A minibinder for 2-oxoglutarate ferredoxin oxidoreductase subunit beta

An arginine stands out among the nonpolar helix residues at this site on the target, the beta subunit of a bacterial 2-oxoglutarate ferredoxin oxidoreductase. Nothing was assayed; all structures and effects on binding were computed.

Target: MAEVTQLIHHYLRHDKKFPHVFCPGCGHGIVLGSLIRSVHALSIAKDDVALVAGIGCSGRMAVYVDFNTVHAVHGRALTIATGIKMARPGMHVIVVMGDGDALSIGGNHFIHAARRNIGLTVLVLNNFIYGMTGGQCSSTTPTESWTTTSPYGALEKPFDIVNMATAAGANFVARGTVFHVKTLDRLVQQALTRRGFNVVEILTPCHTQFGRKNAFKTPVDMYMWLKKNAVPLESYEKLSPETAAKRIPIGIFAERDELPLEDRHAEMRRKLAGGKA

Starting 65-residue binder: MIYYILAYLMLNDRFRLVDYEERDGRYYITFIKIDEDDDDGKVTVDIPAGASLEAVEERFEEVER

A model of the two together, with the target as the first chain:
Amino acid sequence: MAEVTQLIHHYLRHDKKFPHVFCPGCGHGIVLGSLIRSVHALSIAKDDVALVAGIGCSGRMAVYVDFNTVHAVHGRALTIATGIKMARPGMHVIVVMGDGDALSIGGNHFIHAARRNIGLTVLVLNNFIYGMTGGQCSSTTPTESWTTTSPYGALEKPFDIVNMATAAGANFVARGTVFHVKTLDRLVQQALTRRGFNVVEILTPCHTQFGRKNAFKTPVDMYMWLKKNAVPLESYEKLSPETAAKRIPIGIFAERDELPLEDRHAEMRRKLAGGKA
Amino acid sequence: MIYYILAYLMLNDRFRLVDYEERDGRYYITFIKIDEDDDDGKVTVDIPAGASLEAVEERFEEVER
């Protein structure tokens, strides 16, 4: 498509040649593509975007995209993003972090930002691998049979980003995948336009893992697994209990329109200024 | 050239890159088309390494049809 060439020239950094791109089957490149298409579709100016990337592979997004970018140190992405949003309430502040980065702060910063309803678009990349300990894929793995092959260990309860964000009071909570591109683009666009704390969990399973044996063998295997096992919420609710146990619902899980912290602060400042007049 | 092709596939909402290889002055690019029949697993195209950006773009537009 001719418009894809325009996206390349407008949104990717050019240091006299095209930047390095992500490896085949890398979910981070697909998420970056979705983010770029969404910003473009919404006519959001590049200078109005701040991208705060967490540590690890998500930091590569900040290298390639021509937005205002920050590389956060471990556990600091939401804190930095909050500061940016409070200082510049008119900016679209986007946070990209892995599920492990979100979990490494014990969920405290995540829950606090959600409860305060800070106007952020938060993309949590769930690669199914972070929760693995000693080569097990246990934290967000959708297949229960995976865990029944471990004769000596009790399973830790999976960490559920969607339920945590919903319970904490986020204005928007959704799940998409790197295969269901049109759905992902719509969810990202909604998260970019809604006020308050907006969370999109994105299933980005890795077909390879450095030093780990539980990844999919090829990118095709990963895409076909997502196609088969990630089901729109409306269809998911119609599944038999046996089938539903082996599937992951995608779509929108929570929607609220509560006033965000930055708007409450702006209103308070106007009242104080008017009182001084 | 190859970085442009990879960026094109990254930003395209219809394709997913599987692998690529350079041989004898050509790039052999394997991808899947999203929203095709379940039977269409992979497509491989070859592009001369010296091809113009317009030629690369035209090649992928042909595949989209």

Substitutions are always in the binder, and the residues they contact are the target's.

Step 1 was Ala7Tyr/Tyr20Ile/Asp38Gln. Ala7, in the first helix, had touched Ile8; Tyr20, in the first strand, had rested on Pro24; and Asp38, in the third, had formed a salt bridge with Lys227. The predicted verdict was detrimental. Tyr7 added Leu12 and Phe18, but the Pro24 contact and salt bridge disappeared. Crowding at position 7 or the lost proline packing may have been responsible.

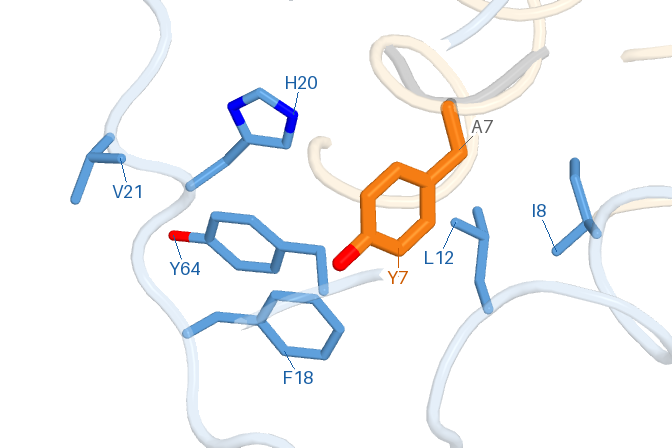
Ala7Tyr near target Ile8, Leu12 and Phe18, with the old side chain gray, the new orange and target residues blue. In every panel, a dashed line is a polar contact in that particular model; some don't hold up in repeat predictions, and the text doesn't count them.

Step 2 applied Ala7Ser/Glu36Asp/Asp38Tyr/Leu53Glu to the starting design. Ala7 and Asp38 had met Ile8 and Lys227, while Glu36 and Leu53 lacked steady partners. With these introduced, predicted affinity rose, giving a new running best. Ser7 kept Ile8, Asp36 grazed Lys182, Tyr38 grazed Lys227, and Glu53, in the second helix, hydrogen-bonded to His9. That bond plausibly helped, and the salt bridge seemed dispensable.

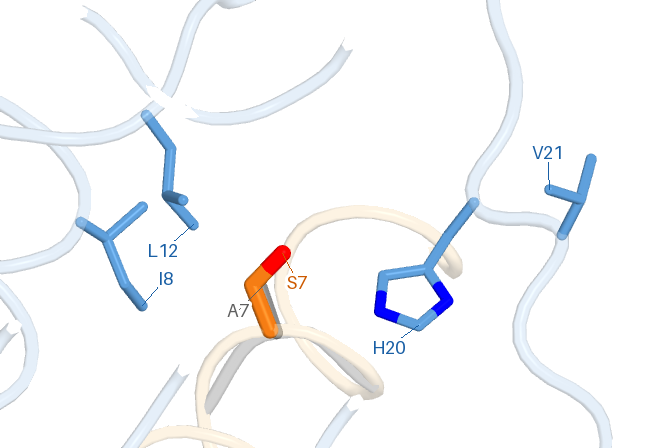
Ala7Ser beside target Ile8 and Leu12.

Step 3 was Ile34Val/Asp40Ala. Ile34, in the second strand, had lain against Phe179, and Asp40, in the third, had no stable contact. The modelled association seemed to improve, and both were kept. Val34 and Ala40 now shared Phe179, suggesting that its ring preferred small nonpolar neighbours to a carboxylate.

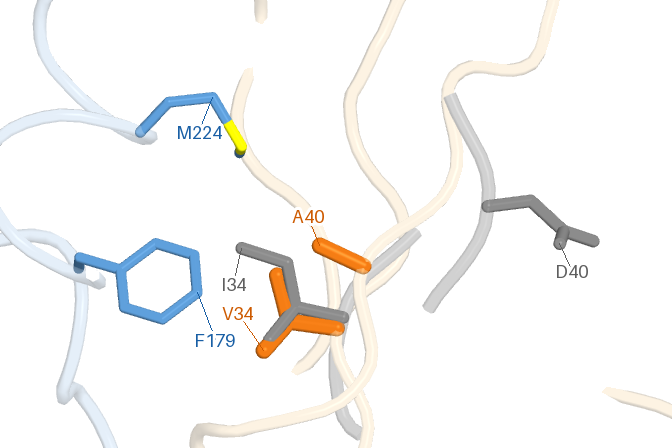
Ile34Val/Asp40Ala with target Phe179 and Met224.

Step 4 was Tyr3Glu/Leu11Tyr/Asp37Tyr/Ala40Met. In the first helix, Tyr3 had touched Leu12 and Phe18, and Leu11 had nestled among Leu7, Ile8, Gly33 and Ile36. Loop residue Asp37 had hydrogen-bonded to the backbone of target residues 181 to 183, and Ala40 had met Phe179. This form was predicted to grip far less tightly. Tyr11 lost Leu7 and Ile36, Tyr37 lost the backbone bonds, Met40 left Phe179, and Glu3 made only glancing contacts. The damage probably had several sources.

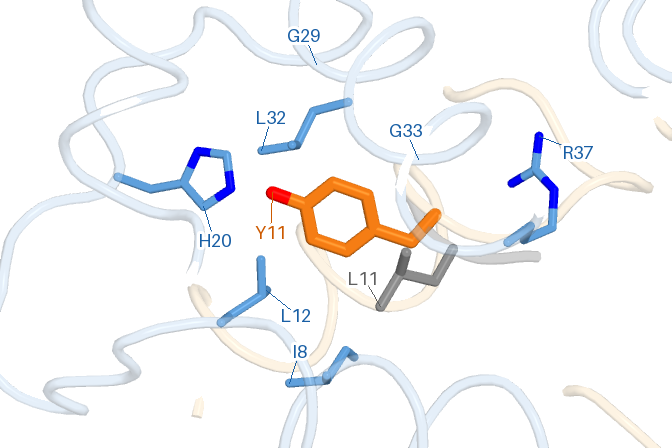
Leu11Tyr among target Ile8, Leu12, Leu32 and Gly33.

Step 5 looked at Asp13Glu/Val18Leu. Loop residue Asp13 had leaned on Arg37, near the target's like-charged Asp185, and Val18, in the first strand, on Val220. The predicted call was essentially no effect, so the running best stood. Glu13 avoided Asp185 and Leu18 added Pro219 and Tyr223, gains perhaps offset by binder Leu17 losing its backbone hydrogen bond to Tyr223.

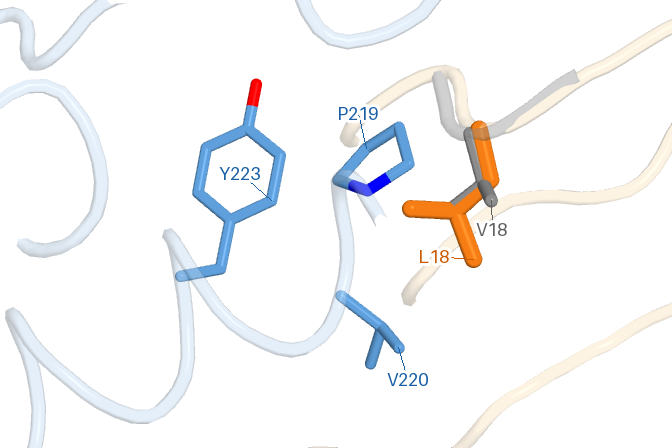
Val18Leu with target Pro219, Val220 and Tyr223.

Step 6 was Arg16Phe/Val34Phe/Asp37Gln. Arg16, in the first strand, had hydrogen-bonded to the backbone of Val178 and Phe179, Val34 had touched Phe179, and Asp37 had held residues 181 to 183. The computed change in binding was a large decrease. Phe16 found Ile30 and Phe34 kept Phe179, but Gln37 had no steady partner. Losing both sets of hydrogen bonds likely outweighed any aromatic packing.

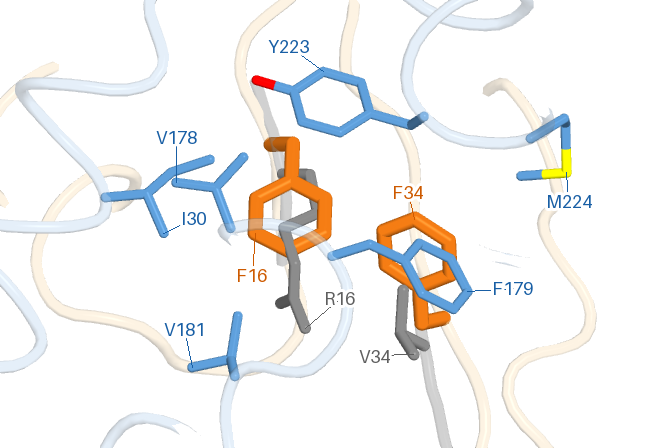
Arg16Phe/Val34Phe near target Ile30, Val178, Phe179 and Val181.

Step 7 was Ile2Leu/Glu64Leu, near the binder's two ends. Ile2 had touched Phe18, and Glu64 nothing consistently. The predicted verdict was inconsequential, and neither was kept. Neither leucine engaged the target steadily, so the Phe18 contact probably mattered little.

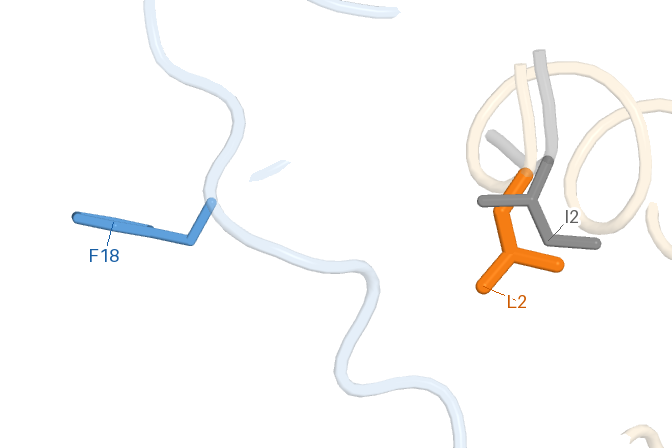
Ile2Leu beside target Phe18.

Step 8 was Val18Leu/Ile32Leu/Asp39Asn, one in each strand. Val18 and Ile32 had both touched Val220, while Asp39 had no regular partner. With these introduced, computed affinity rose, and this became the running best. Leu18 again added Pro219 and Tyr223, Leu32 moved to Tyr223, and Asn39 brushed Lys227. Binder Tyr38 gained Phe179 and hydrogen bonds to the Lys182 and Thr183 backbone, as binder Asp37 gave up contacts there. Since Val18Leu had brought no net gain in step 5, its companions or this rearrangement probably contributed.

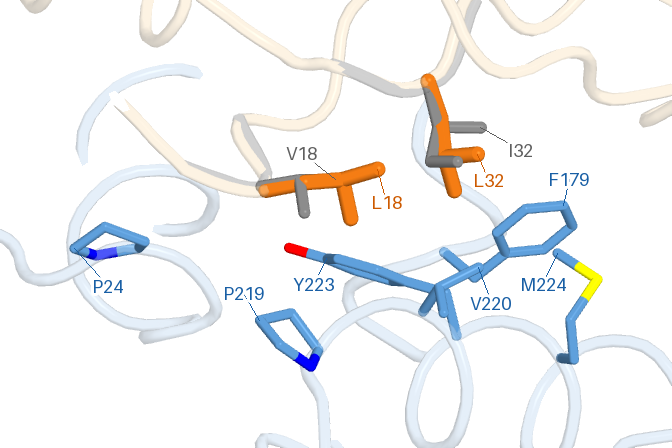
Val18Leu/Ile32Leu with target Pro219, Val220 and Tyr223.

Step 9 was Met10Tyr/Leu11Gln/Arg16Trp/Glu57Ile. Met10, in the first helix, had sat among Leu12, Phe22, Gly29 and Leu32; Leu11 and Arg16 had held their nonpolar cluster and backbone bonds, respectively; and Glu57, in the second helix, had hydrogen-bonded to Ala2 and Thr5. The modelled association seemed to deteriorate sharply. The binder could not be placed reliably, leaving no contacts to interpret, though disturbing several anchors together is a plausible cause.

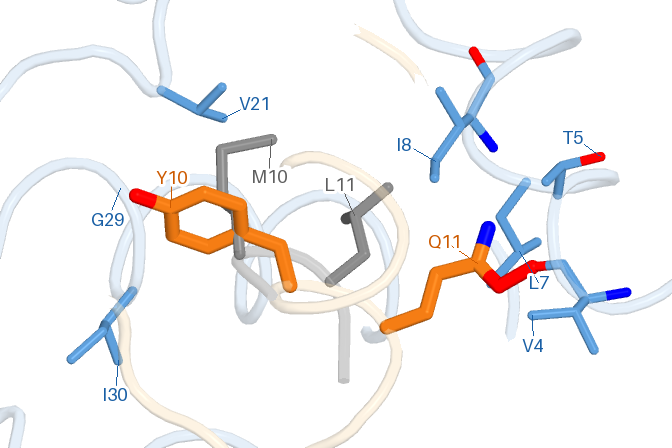
Met10Tyr/Leu11Gln with target Leu7, Ile8 and Gly29.

Step 10 was Tyr8Phe/Leu11Met/Arg16Leu/Glu61Val. Tyr8 had covered Val4 and Ile8, Glu61 had skimmed Ala2, and Leu11 and Arg16 had sat as before. This form was predicted to grip less tightly. Phe8 kept both partners and Val61 had none, but Met11 lost Ile8 and Gly33, and Leu16 offered packing without hydrogen bonds. Those two losses seemed the likeliest causes.

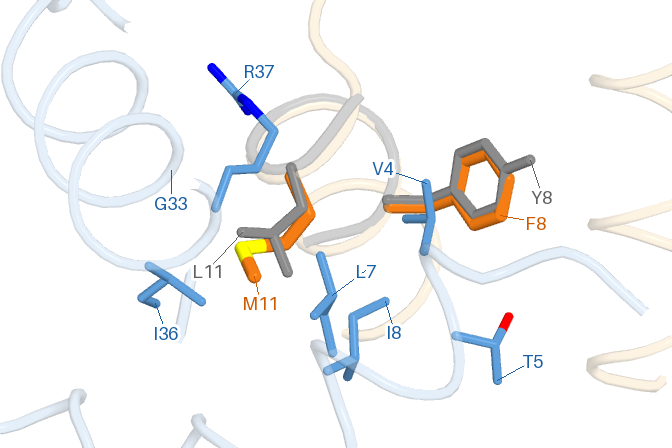
Tyr8Phe/Leu11Met among target Val4, Leu7, Ile8 and Ile36.

Step 11 looked at Met10Tyr/Leu17Ile/Leu32Ile/Val34Met. Met10 had occupied its nonpolar niche, while Leu17, Leu32 and Val34 had touched Pro24, Tyr223 and Phe179, respectively. The predicted call was reduced binding. Tyr10 lost target Leu12 and Leu32, and Ile17 lost Pro24, while the other two kept their partners. A rigid ring may have fitted less well than flexible methionine, though no variant isolated it.

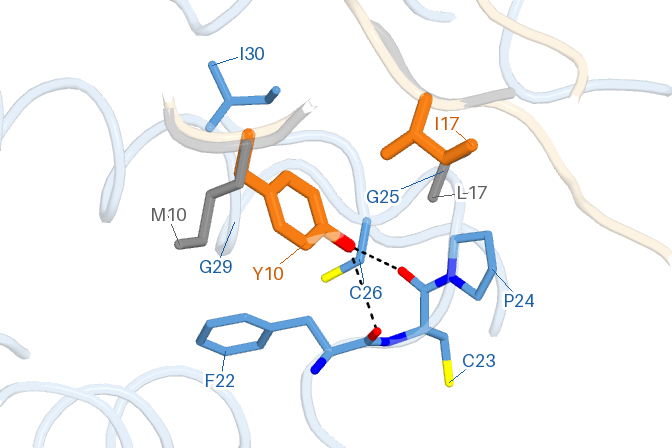
Met10Tyr/Leu17Ile near target Phe22, Pro24, Gly25 and Gly29.

Step 12 was Ser7Ala/Asp13Pro. Ser7 had touched Ile8, and Asp13 had lain against Arg37. The computed change in binding was negligible, and the running best stayed. Both contacts survived and Pro13 added Met1, suggesting that neither the hydroxyl nor the charge was needed.

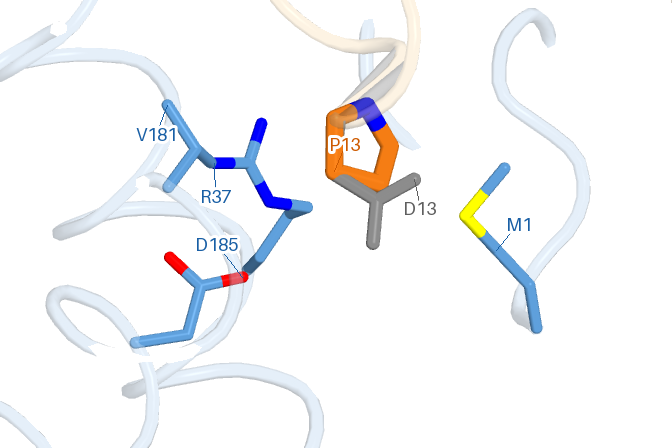
Asp13Pro with target Met1, Arg37 and Asp185.

Step 13 was Leu11Arg/Tyr38Ala. Leu11 had contacted Leu7, Ile8, Gly33 and Ile36, while Tyr38 had rested on Phe179 and His180 and hydrogen-bonded to Lys182 and Thr183. The predicted verdict was strongly detrimental. Arg11 retained only its backbone bond to Arg37. Ala38 kept Phe179 and gained a backbone bond to Lys227, but lost the tyrosine's hydrogen bonds. Both that loss and a charge facing a nonpolar surface probably hurt.

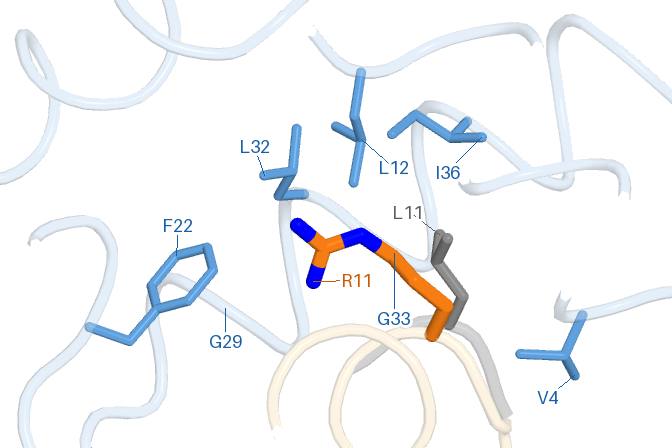
Leu11Arg near target Leu12, Gly33 and Ile36.

Step 14 was Asp13Tyr/Asn39Lys. Asp13 had touched Arg37, and Asn39 had just reached Lys227. With these introduced, predicted affinity held about steady, and neither was kept. Tyr13 added Val181 and Lys182, Lys39 remained marginal, and binder Tyr38 lost its bond to the Lys182 backbone, so gains and losses may have cancelled.

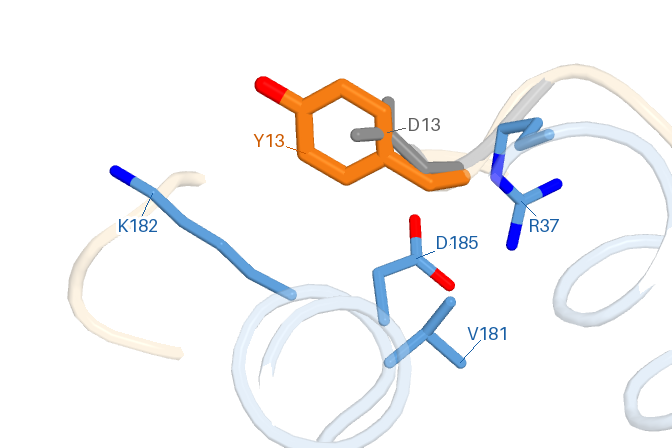
Asp13Tyr with target Arg37, Val181 and Lys182.

The overall best came from step 8 and carried the substitutions of steps 2, 3 and 8. It was predicted to bind far better than the start, with a confidently modelled interface.

Its sequence: MIYYILSYLMLNDRFRLLDYEERDGRYYITFLKVDDDYNAGKVTVDIPAGASEEAVEERFEEVER

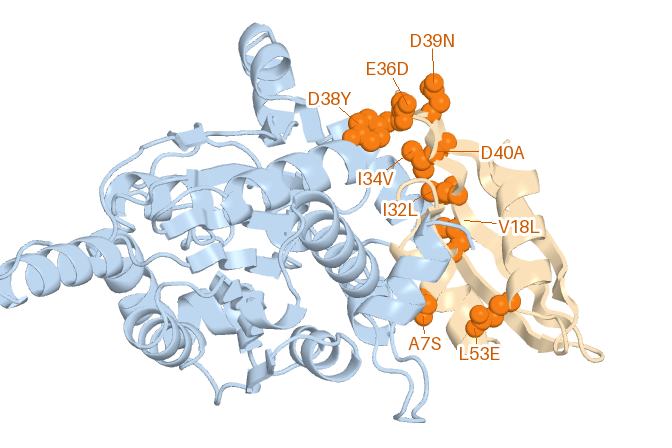
The final complex, with the target pale blue, the binder pale orange and side chains that differ from the start as orange spheres.

The predictions favored a binder with Met10 and Leu11 against the target's nonpolar helix surfaces, their backbones bonded to target Arg37. They favored hydrogen-bonding side chains, Arg16 and Tyr38, along target residues 178 to 183, small nonpolar residues at 34 and 40 against Phe179, leucines at 18 and 32 against Tyr223, and glutamates at 53 and 57 facing His9 and Thr5. Binder position 7 accepted alanine or serine, and 13 tolerated varied chemistry. Although always tested alongside other substitutions, the changes to avoid appeared to be tyrosine at 7 or 10, replacing Leu11 or Arg16, and removing the hydrogen bonds made from 37 or 38.